Student: The target is a type II toxin-antitoxin system death-on-curing family toxin from Chloroflexota: MAINYLSQFDMLQIRTKLAAELREQFDVMNLNGLQSALAAPRQVVFGQELYPLLWDKAATLLTLLIRNHPFYDGNKRIAMLGVREFLRRNGWQLVVSHEEASAFTKGIVLGRNDVDEVKAWLQAHTHALQP

The starting antibody Fv, numbered sequentially along each chain, is: VH: EVKLVESGGGLVKPGGSLKLSCAASGFTVSKYRMSWVRQSPEKRLEWVAEVLPNGINKYYPDTVTGRFTISRDNAKNILYLEMSSLRSEDTAMYYCTRSLDENNDDRYFAYWGQGTLVTVSA VL: DILLTQSPASLSASVGETVTITCRASENVDDELAWYQQKQGKSPQLLVYNADELEEGVPSRFSGSGSDTQFSLKINTLQPEDFGTYYCQHGYRRPLTFGGGTKLEIK

Predicted starting complex, target first:
């Protein structure tokens, strides 16, 4: 069924809003890295989606937004806001404290969490939205 | 090996100017968030300047805004701090610092030089 | 600006003891807190970042903990080389600020 994916515009709006709230500037450092992270959830290999389940898509999105370093600053926070919006558009609410989110994204930066662990974490901290 | 060597400190009168240099080796300055941190005679530490890898985004606390300018020379791999309108409270050891890695999300001072002393006295 | 309050301001301990230094933030800084060690006559050195991550080369007797507004640095089995001054620093937002320091003296 149709997945509601994030666009580059969506991510830049998230970046701009966060930057304004914090009185920061989070300019794009690697546009190709941003575009690649946003494209990966819909990647097809040999006629099959590489990430067929919503949770695989969300985990890949979060991981690549962090590891590709698309912005000069704020990548962990922007990536978390991005994956939260992606899940919300697709019927799921991510509920996690700032502390837990920060600690988990630290693990992604340090290479301690593989995609399956990211998937499990996202599943554990989300619940279905009520239409 | 990451090395940072500051120079350009000295004695200056209030209202005067100084330009500090930080020679970097073992890494490329333009790939990292680079900062200046100073330590007062009372041993208090204060972040006073930051430049992001793009060389454009620069940040300062209110205590030095308008008086200090961070810059760099990528060809020489040198970081600078231009200080003007110096005051007695600017007296400190000035350290050049580098971020933890090329990831700019870290706002920590992972590598420090030995420092250069600036004394502002009549 | 986010104020970091360290306690105690100074501390004396014997080799082999376990000591704990605290840092309290005036606002939530998540886990974006670092600890530095400054030995007499030297520049500061990063010990802990992101509240509980040890910098490479730092002995495992050091550990950081805490989140939000309450943080601690613990030193197990204190060694003679551990004396000096310890500072916390937050990376949550600019301006980046440091605590006032804790001087650790070895008996």
């Amino acid at each position: 069924m149709a997945i509601n994916y994030l666009s580059q515009f969506d991510m830049l709006q998230i970046r701009t809003k966060l930057a304004a709230e914090l009185r920061e500037q989070f300019d794009v450092m690697n546009l190709n890295g941003l575009q690649s992270a946003l494209a990966a959830p819909r990647q097809v290999v040999f006629g099959q989606e590489l990430y067929p389940l919503l949770w695989d898509k969300a985990a890949t999105l979060l991981t690549l937004l962090i590891r590709n370093h698309p912005f000069y600053d704020g990548n962990k926070r922007i990536a978390m806001l991005g994956v939260r919006e992606f899940l919300r558009r697709n019927g799921w609410q991510l509920v996690v404290s700032h502390e837990e989110a920060s600690a988990f994204t630290k693990g992604i930066v340090l290479g301690r969490n593989d995609v399956d662990e990211v998937k499990a974490w996202l599943q554990a901290h989300t619940h279905a939205l009520q239409p | 090996e990451v090395k940072l060597v500051e120079s350009g400190g000295g004695l200056v009168k209030p209202g005067g100017s100084l330009k500090l240099s930080c020679a970097a080796s073992g890494f490329t300055v333009s790939k990292y968030r680079m900062s200046w941190v100073r330590q007062s005679p009372e041993k208090r530490l204060e972040w006073v300047a930051e430049v992001l890898p793009n060389g454009i985004n620069k940040y300062y606390p209110d205590t030095v805004t308008g008086r200090f300018t961070i810059s760099r020379d990528n060809a020489k791999n040198i970081l600078y701090l231009e200080m003007s309108s110096l005051r007695s409270e600017d007296t400190a050891m000035y350290y050049c610092t580098r971020s933890l890695d090329e990831n700019n999300d870290d706002r920590y001072f992972a590598y420090w030089g030995q420092g250069t002393l600036v004394t502002v006295s009549a | 600006d986010i104020l970091l309050t360290q306690s105690p301001a100074s501390l004396s301990a014997s080799v082999g003891e376990t000591v704990t230094i605290t840092c309290r933030a005036s606002e939530n800084v998540d886990d974006e807190l670092a600890w530095y060690q400054q030995k007499q006559g030297k520049s500061p050195q990063l010990l802990v970042y992101n509240a509980d991550e040890l910098e490479e080369g730092v002995p495992s007797r050091f550990s950081g903990s805490g989140s939000d507004t309450q943080f601690s640095l613990k030193i197990n089995t204190l060694q003679p080389e551990d004396f000096g001054t310890y500072y916390c620093q937050h990376g949550y937002r600019r301006p980046l600020t440091f605590g006032g320091g804790t001087k650790l003296e070895i008996k």

All structures and effects discussed here are computed predictions, unverified by experiment.

VL E53, in CDR-L2, packs against target L110 and forms a salt bridge with target R112. Does E53W disrupt association with the target?

Tutor: Yes, association is predicted to be disrupted. The mutant has no reliable docking position. Tryptophan could cover a leucine, but it probably cannot make up for the lost pairing with arginine.

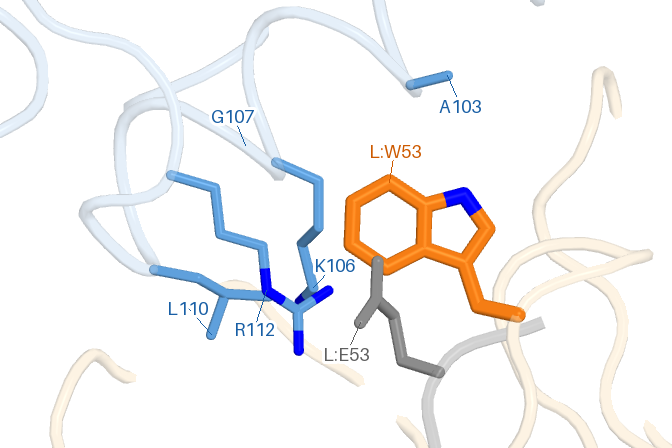
VL E53W near target K106, L110 and R112, with the old side chain gray, the new one orange and target residues blue. Throughout, dashed lines are the polar contacts of just the one model drawn; only those that persist from model to model count as bonds in the text.

Student: VL D31, in CDR-L1, hydrogen-bonds to target S102 and pairs with target K106. Does D31S leave affinity intact?

Tutor: No, predicted affinity drops sharply, and the placement becomes uncertain. Serine is shorter and neutral, so it may engage this target helix poorly.

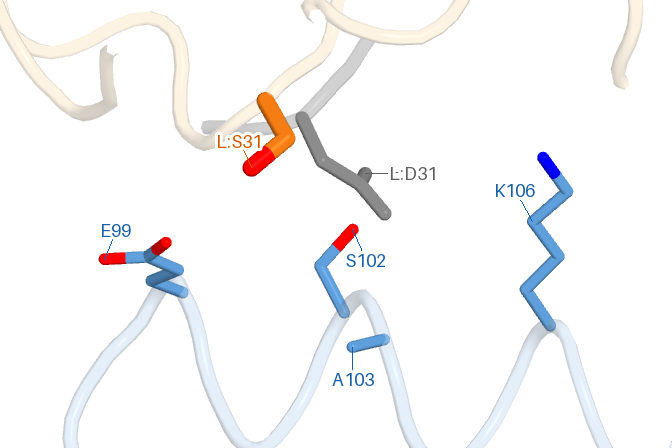
VL D31S near target S102 and K106.

Student: VH P53, in CDR-H2, rests against target Y72. Would P53S be a step backward?

Tutor: Yes, modelled binding worsens greatly, with no dependable pose. Proline offers the aromatic ring a nonpolar surface and stiffens the loop, and serine likely does neither.

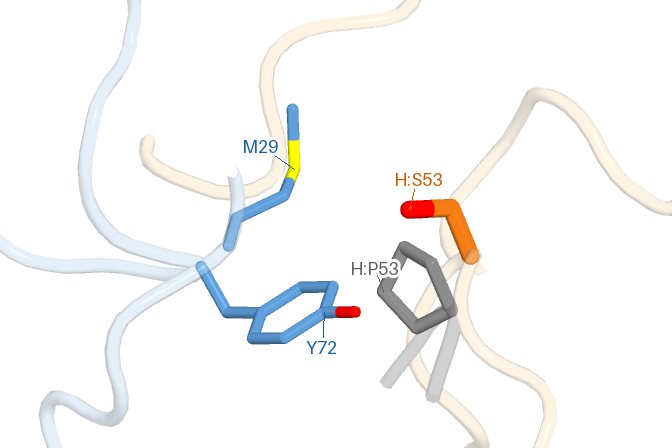
VH P53S near target M29 and Y72.

Student: Can you tell me whether P53G, replacing that same VH proline against target Y72, damages the interface?

Tutor: Yes, binding likely suffers badly. Again the complex is poorly defined. Glycine removes the ring and frees the backbone, so both substitutions suggest that proline's shape matters.

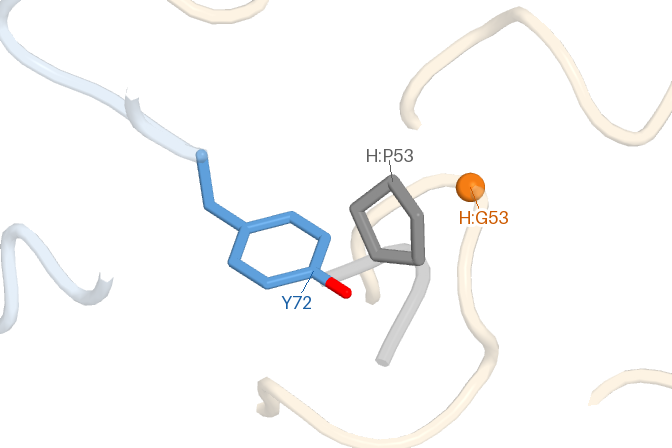
VH P53G near target Y72.

Student: VL R94, in CDR-L3, lies against target E24 and forms salt bridges with it and target D73. Does R94T disrupt association?

Tutor: Yes, the prediction is severe disruption, without a trustworthy pose. Threonine presumably lacks the reach and charge that this acidic patch favors.

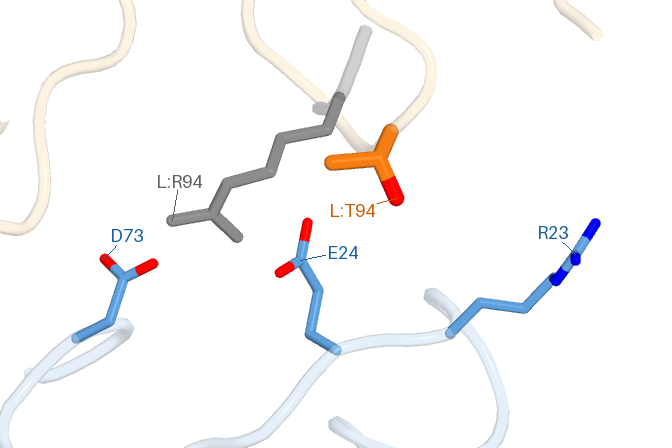
VL R94T near target E24 and D73.

Student: VH N104, in CDR-H3, packs against target Y72 and hydrogen-bonds to its backbone. Does N104S leave affinity intact?

Tutor: Yes, computed affinity is about the same. Serine only grazes target H69, and VH D105 loses its hydrogen bond to the target G74 backbone. Those bonds seem dispensable here, but with nothing gained, the parent sequence stays.

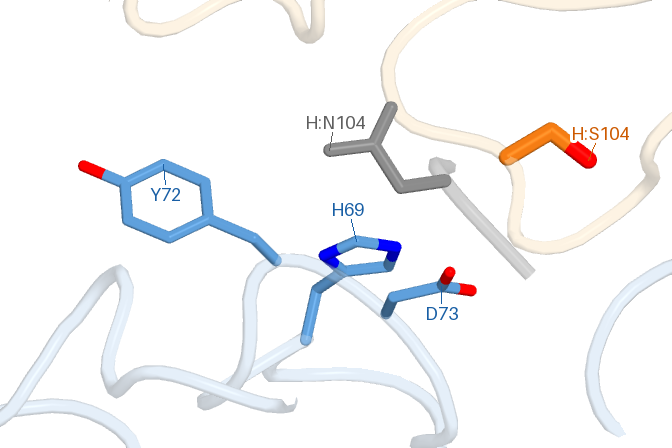
VH N104S near target H69 and Y72.

Student: Back at VL R94, with its salt bridges to target E24 and D73, would R94N be a step backward?

Tutor: Yes, a long one in the predictions, and the binder's position is unresolved. Asparagine can donate hydrogen bonds but, like threonine, is short and neutral. Polarity alone appears insufficient.

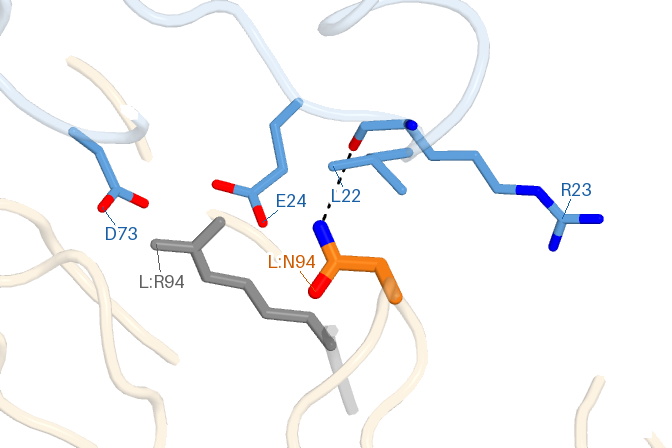
VL R94N near target E24 and D73.

Student: VH N54, in CDR-H2, also packs against target Y72. Does N54D damage the interface?

Tutor: Yes, binding likely suffers. Aspartate keeps the packing and adds a hydrogen bond to that tyrosine, but VH N57 loses its bond to target Q25. A negative charge may be unwelcome near target D27.

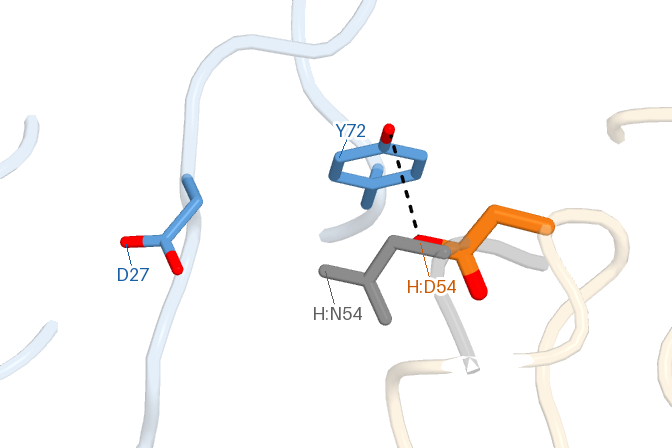
VH N54D near target D27 and Y72.

Student: VH Y59, in CDR-H2, just brushes target Q25. Does Y59F disrupt association?

Tutor: Yes, predicted association weakens, even though phenylalanine packs more closely against that glutamine. The contacts don't explain the decline, though the hydroxyl may suit these polar surroundings.

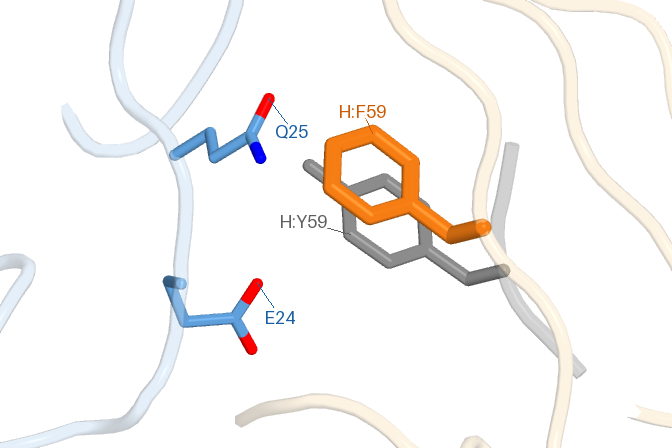
VH Y59F near target E24 and Q25.

Student: VH D101, in CDR-H3, has no lasting contact with the target. Does D101P leave affinity intact?

Tutor: Predicted affinity actually increases, and this mutant becomes the parent sequence. Proline makes no steady contact either, but the interface shifts. VH N57 and Y59 engage target D27, and VH N104 replaces VH N103 against target H69. The hydrogen bonds from VH N57 to target Q25 and from VL D31 to target S102 disappear. Proline may help indirectly by restraining the loop.

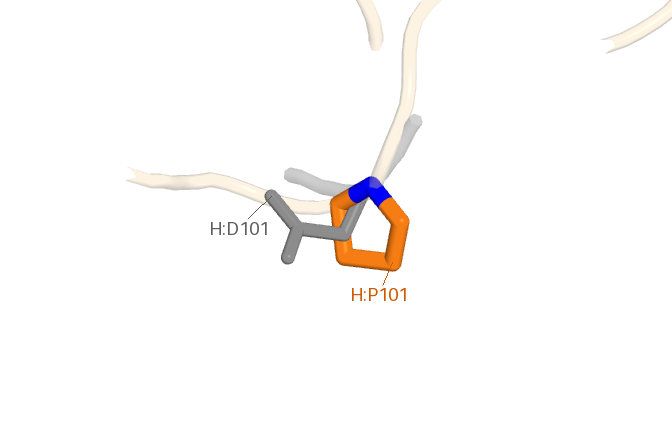
VH D101P, with the old binder laid onto the new pose and no target residue close enough to draw.

Student: VL D31 now forms salt bridges with target K76 and K106, and packs against the latter. Would D31N be a step backward?

Tutor: Yes, modelled binding worsens greatly. Asparagine only skims target E99, S102 and A103. VH D106 picks up target K76, but the recent contacts with target D27 and H69 vanish. This arrangement seems to depend on aspartate's charge holding the lysines.

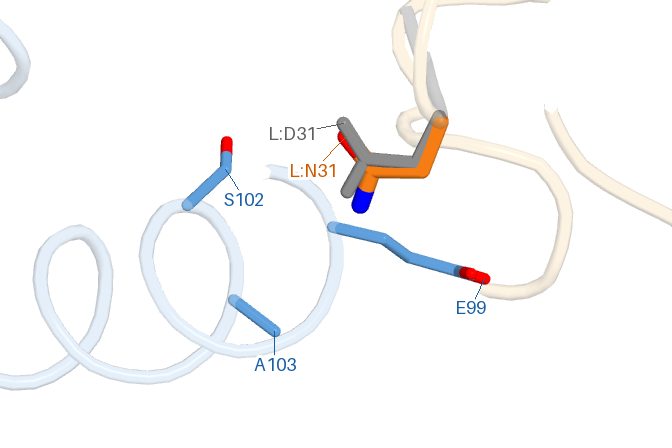
VL D31N near target E99, S102 and A103, with the old binder laid onto the new pose.

Student: VL N50, in CDR-L2, hydrogen-bonds to target K106 through its own backbone. Can you tell me whether N50G damages the interface?

Tutor: No, it likely benefits binding, and it joins VH D101P in the parent sequence. The backbone bond survives, since it needs no side chain. VH N57 and Y59 now hydrogen-bond to target Q25, while some contacts with target D27 and H69 go. Glycine may relieve crowding or backbone strain, letting the binder settle differently.

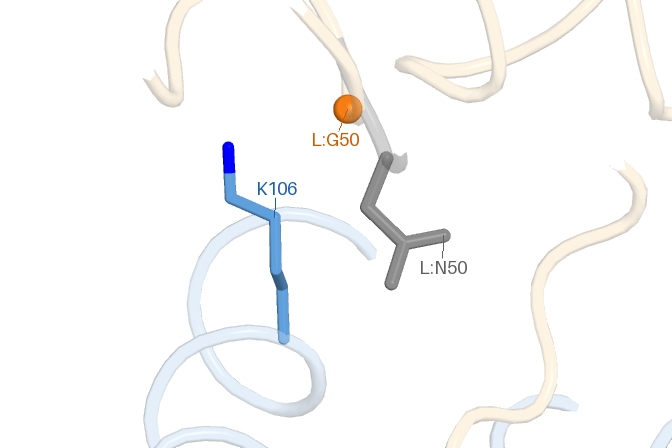
VL N50G near target K106.

Student: VH A110, in CDR-H3, makes no steady target contact. Does A110G disrupt association?

Tutor: Yes, severely, according to the prediction. Glycine also stays clear of the target, yet VH L52 leaves target Y72, VH Y59 loses its bond to target Q25, and VL R93 leaves target E24. Alanine may support the loop's base and so help position the other loops.

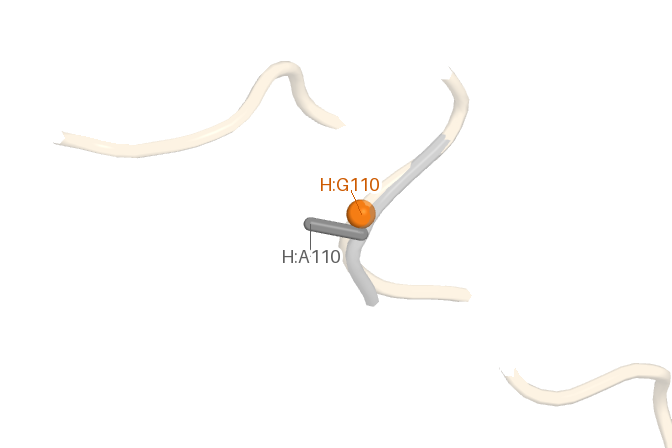
VH A110G, with no target residue close enough to draw.

Student: VH N57, in CDR-H2, hydrogen-bonds to target Q25 and D27. Does N57R leave affinity intact?

Tutor: No, predicted affinity falls steeply. Arginine keeps a bond to the glutamine and gains a salt bridge with the aspartate. However, VH Y59 loses its bond to target Q25, and VH D105 no longer packs against target G74. The extra bulk may displace neighbors, outweighing the attractive charge.

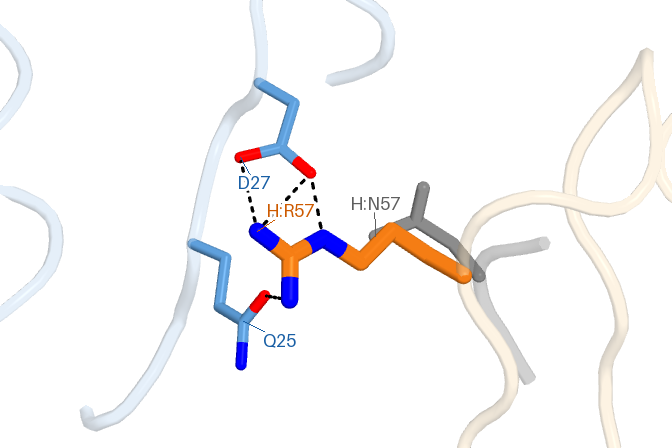
VH N57R near target Q25 and D27.

Student: VL R93, in CDR-L3, packs against target E24 but sits near the like-charged target R23. Would R93W be a step backward?

Tutor: Yes, modelled binding is far worse, and no convincing pose emerges. Tryptophan removes the possible repulsion, but its rigid rings probably fit this charged loop less well than a flexible arginine.

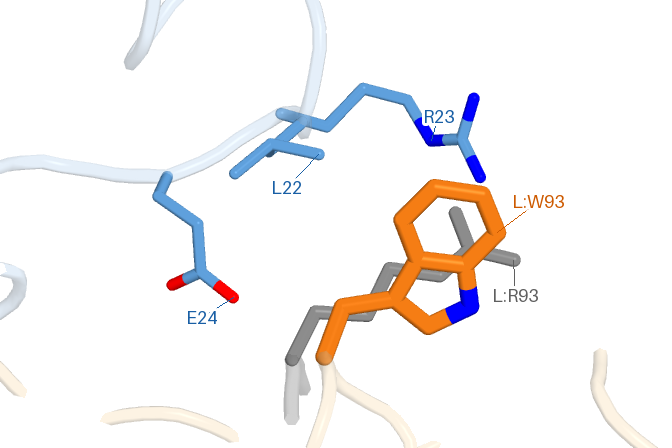
VL R93W near target L22, R23 and E24.

Student: In the current parent sequence, VL D31 hydrogen-bonds to target S102 and pairs with target K106. Does D31N damage this interface?

Tutor: No, here it likely benefits binding, and it is carried forward. Asparagine packs against target S102 and hydrogen-bonds to its backbone. The only sequence difference from the earlier D31N mutant is VL N50G. That glycine may allow a pose in which the charge is expendable and an amide, which unlike aspartate can donate a hydrogen bond, fits better.

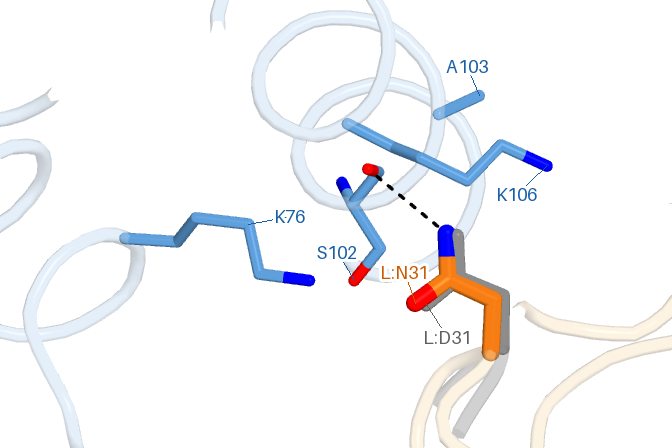
VL D31N near target K76, S102 and K106.

Student: VL E32, in CDR-L1, forms a salt bridge with target R77. Does E32D disrupt association?

Tutor: No, predicted association is essentially unaffected, so the parent sequence stays. The shorter aspartate has no steady target contact, while VL D30 gains a hydrogen bond to target H98, which may compensate.

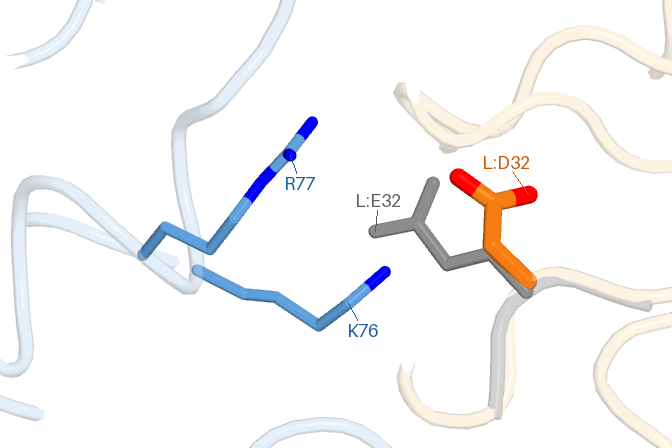
VL E32D near target K76 and R77.

Student: Which design comes out best overall?

Tutor: The one combining VH D101P, VL N50G and VL D31N. It has a confidently modelled interface and is predicted to bind far better than the starting Fv: VH: EVKLVESGGGLVKPGGSLKLSCAASGFTVSKYRMSWVRQSPEKRLEWVAEVLPNGINKYYPDTVTGRFTISRDNAKNILYLEMSSLRSEDTAMYYCTRSLPENNDDRYFAYWGQGTLVTVSA VL: DILLTQSPASLSASVGETVTITCRASENVDNELAWYQQKQGKSPQLLVYGADELEEGVPSRFSGSGSDTQFSLKINTLQPEDFGTYYCQHGYRRPLTFGGGTKLEIK

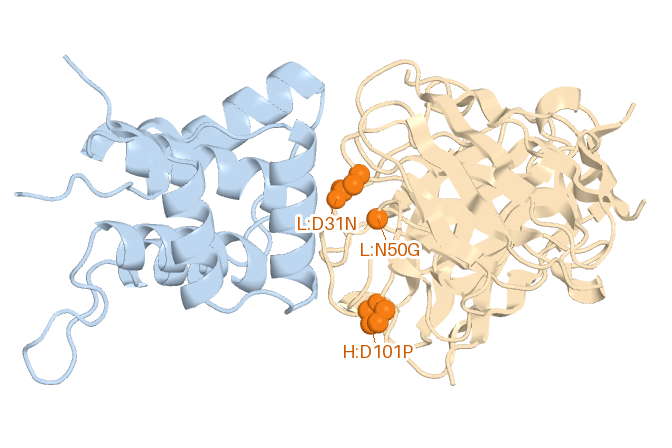
The final complex, with the target pale blue, the binder pale orange and side chains that differ from the start as orange spheres.

Student: What does this target want from a binder?

Tutor: The predictions favor a snug surface around target Y72, supplied by VH L52, P53 and N54, with proline especially important. Beside them, target Q25 and D27 suit tyrosine at VH 59 and a compact asparagine at VH 57. VH D105 hydrogen-bonds to the target backbone from G74 to K76, though no substitution tests its importance.

They also favor complementary charges. VL R94 and VH R107 face the acidic patch of target E24 and D73, while VL D52 and E53 face target K106 and R112. The salt bridge from VL E32 to target R77 seems more expendable.

Loop shape appears to matter too, favoring proline at VH 101, alanine at VH 110 and glycine at VL 50. Asparagine at VL 31 is favored only alongside that glycine.

The predictions argue against tryptophan at VL 53 or 93, short neutral residues at VL 94, serine at VL 31, aspartate at VH 54 and arginine at VH 57. Even an added hydrogen bond or salt bridge can accompany weaker predicted binding when neighboring contacts are lost.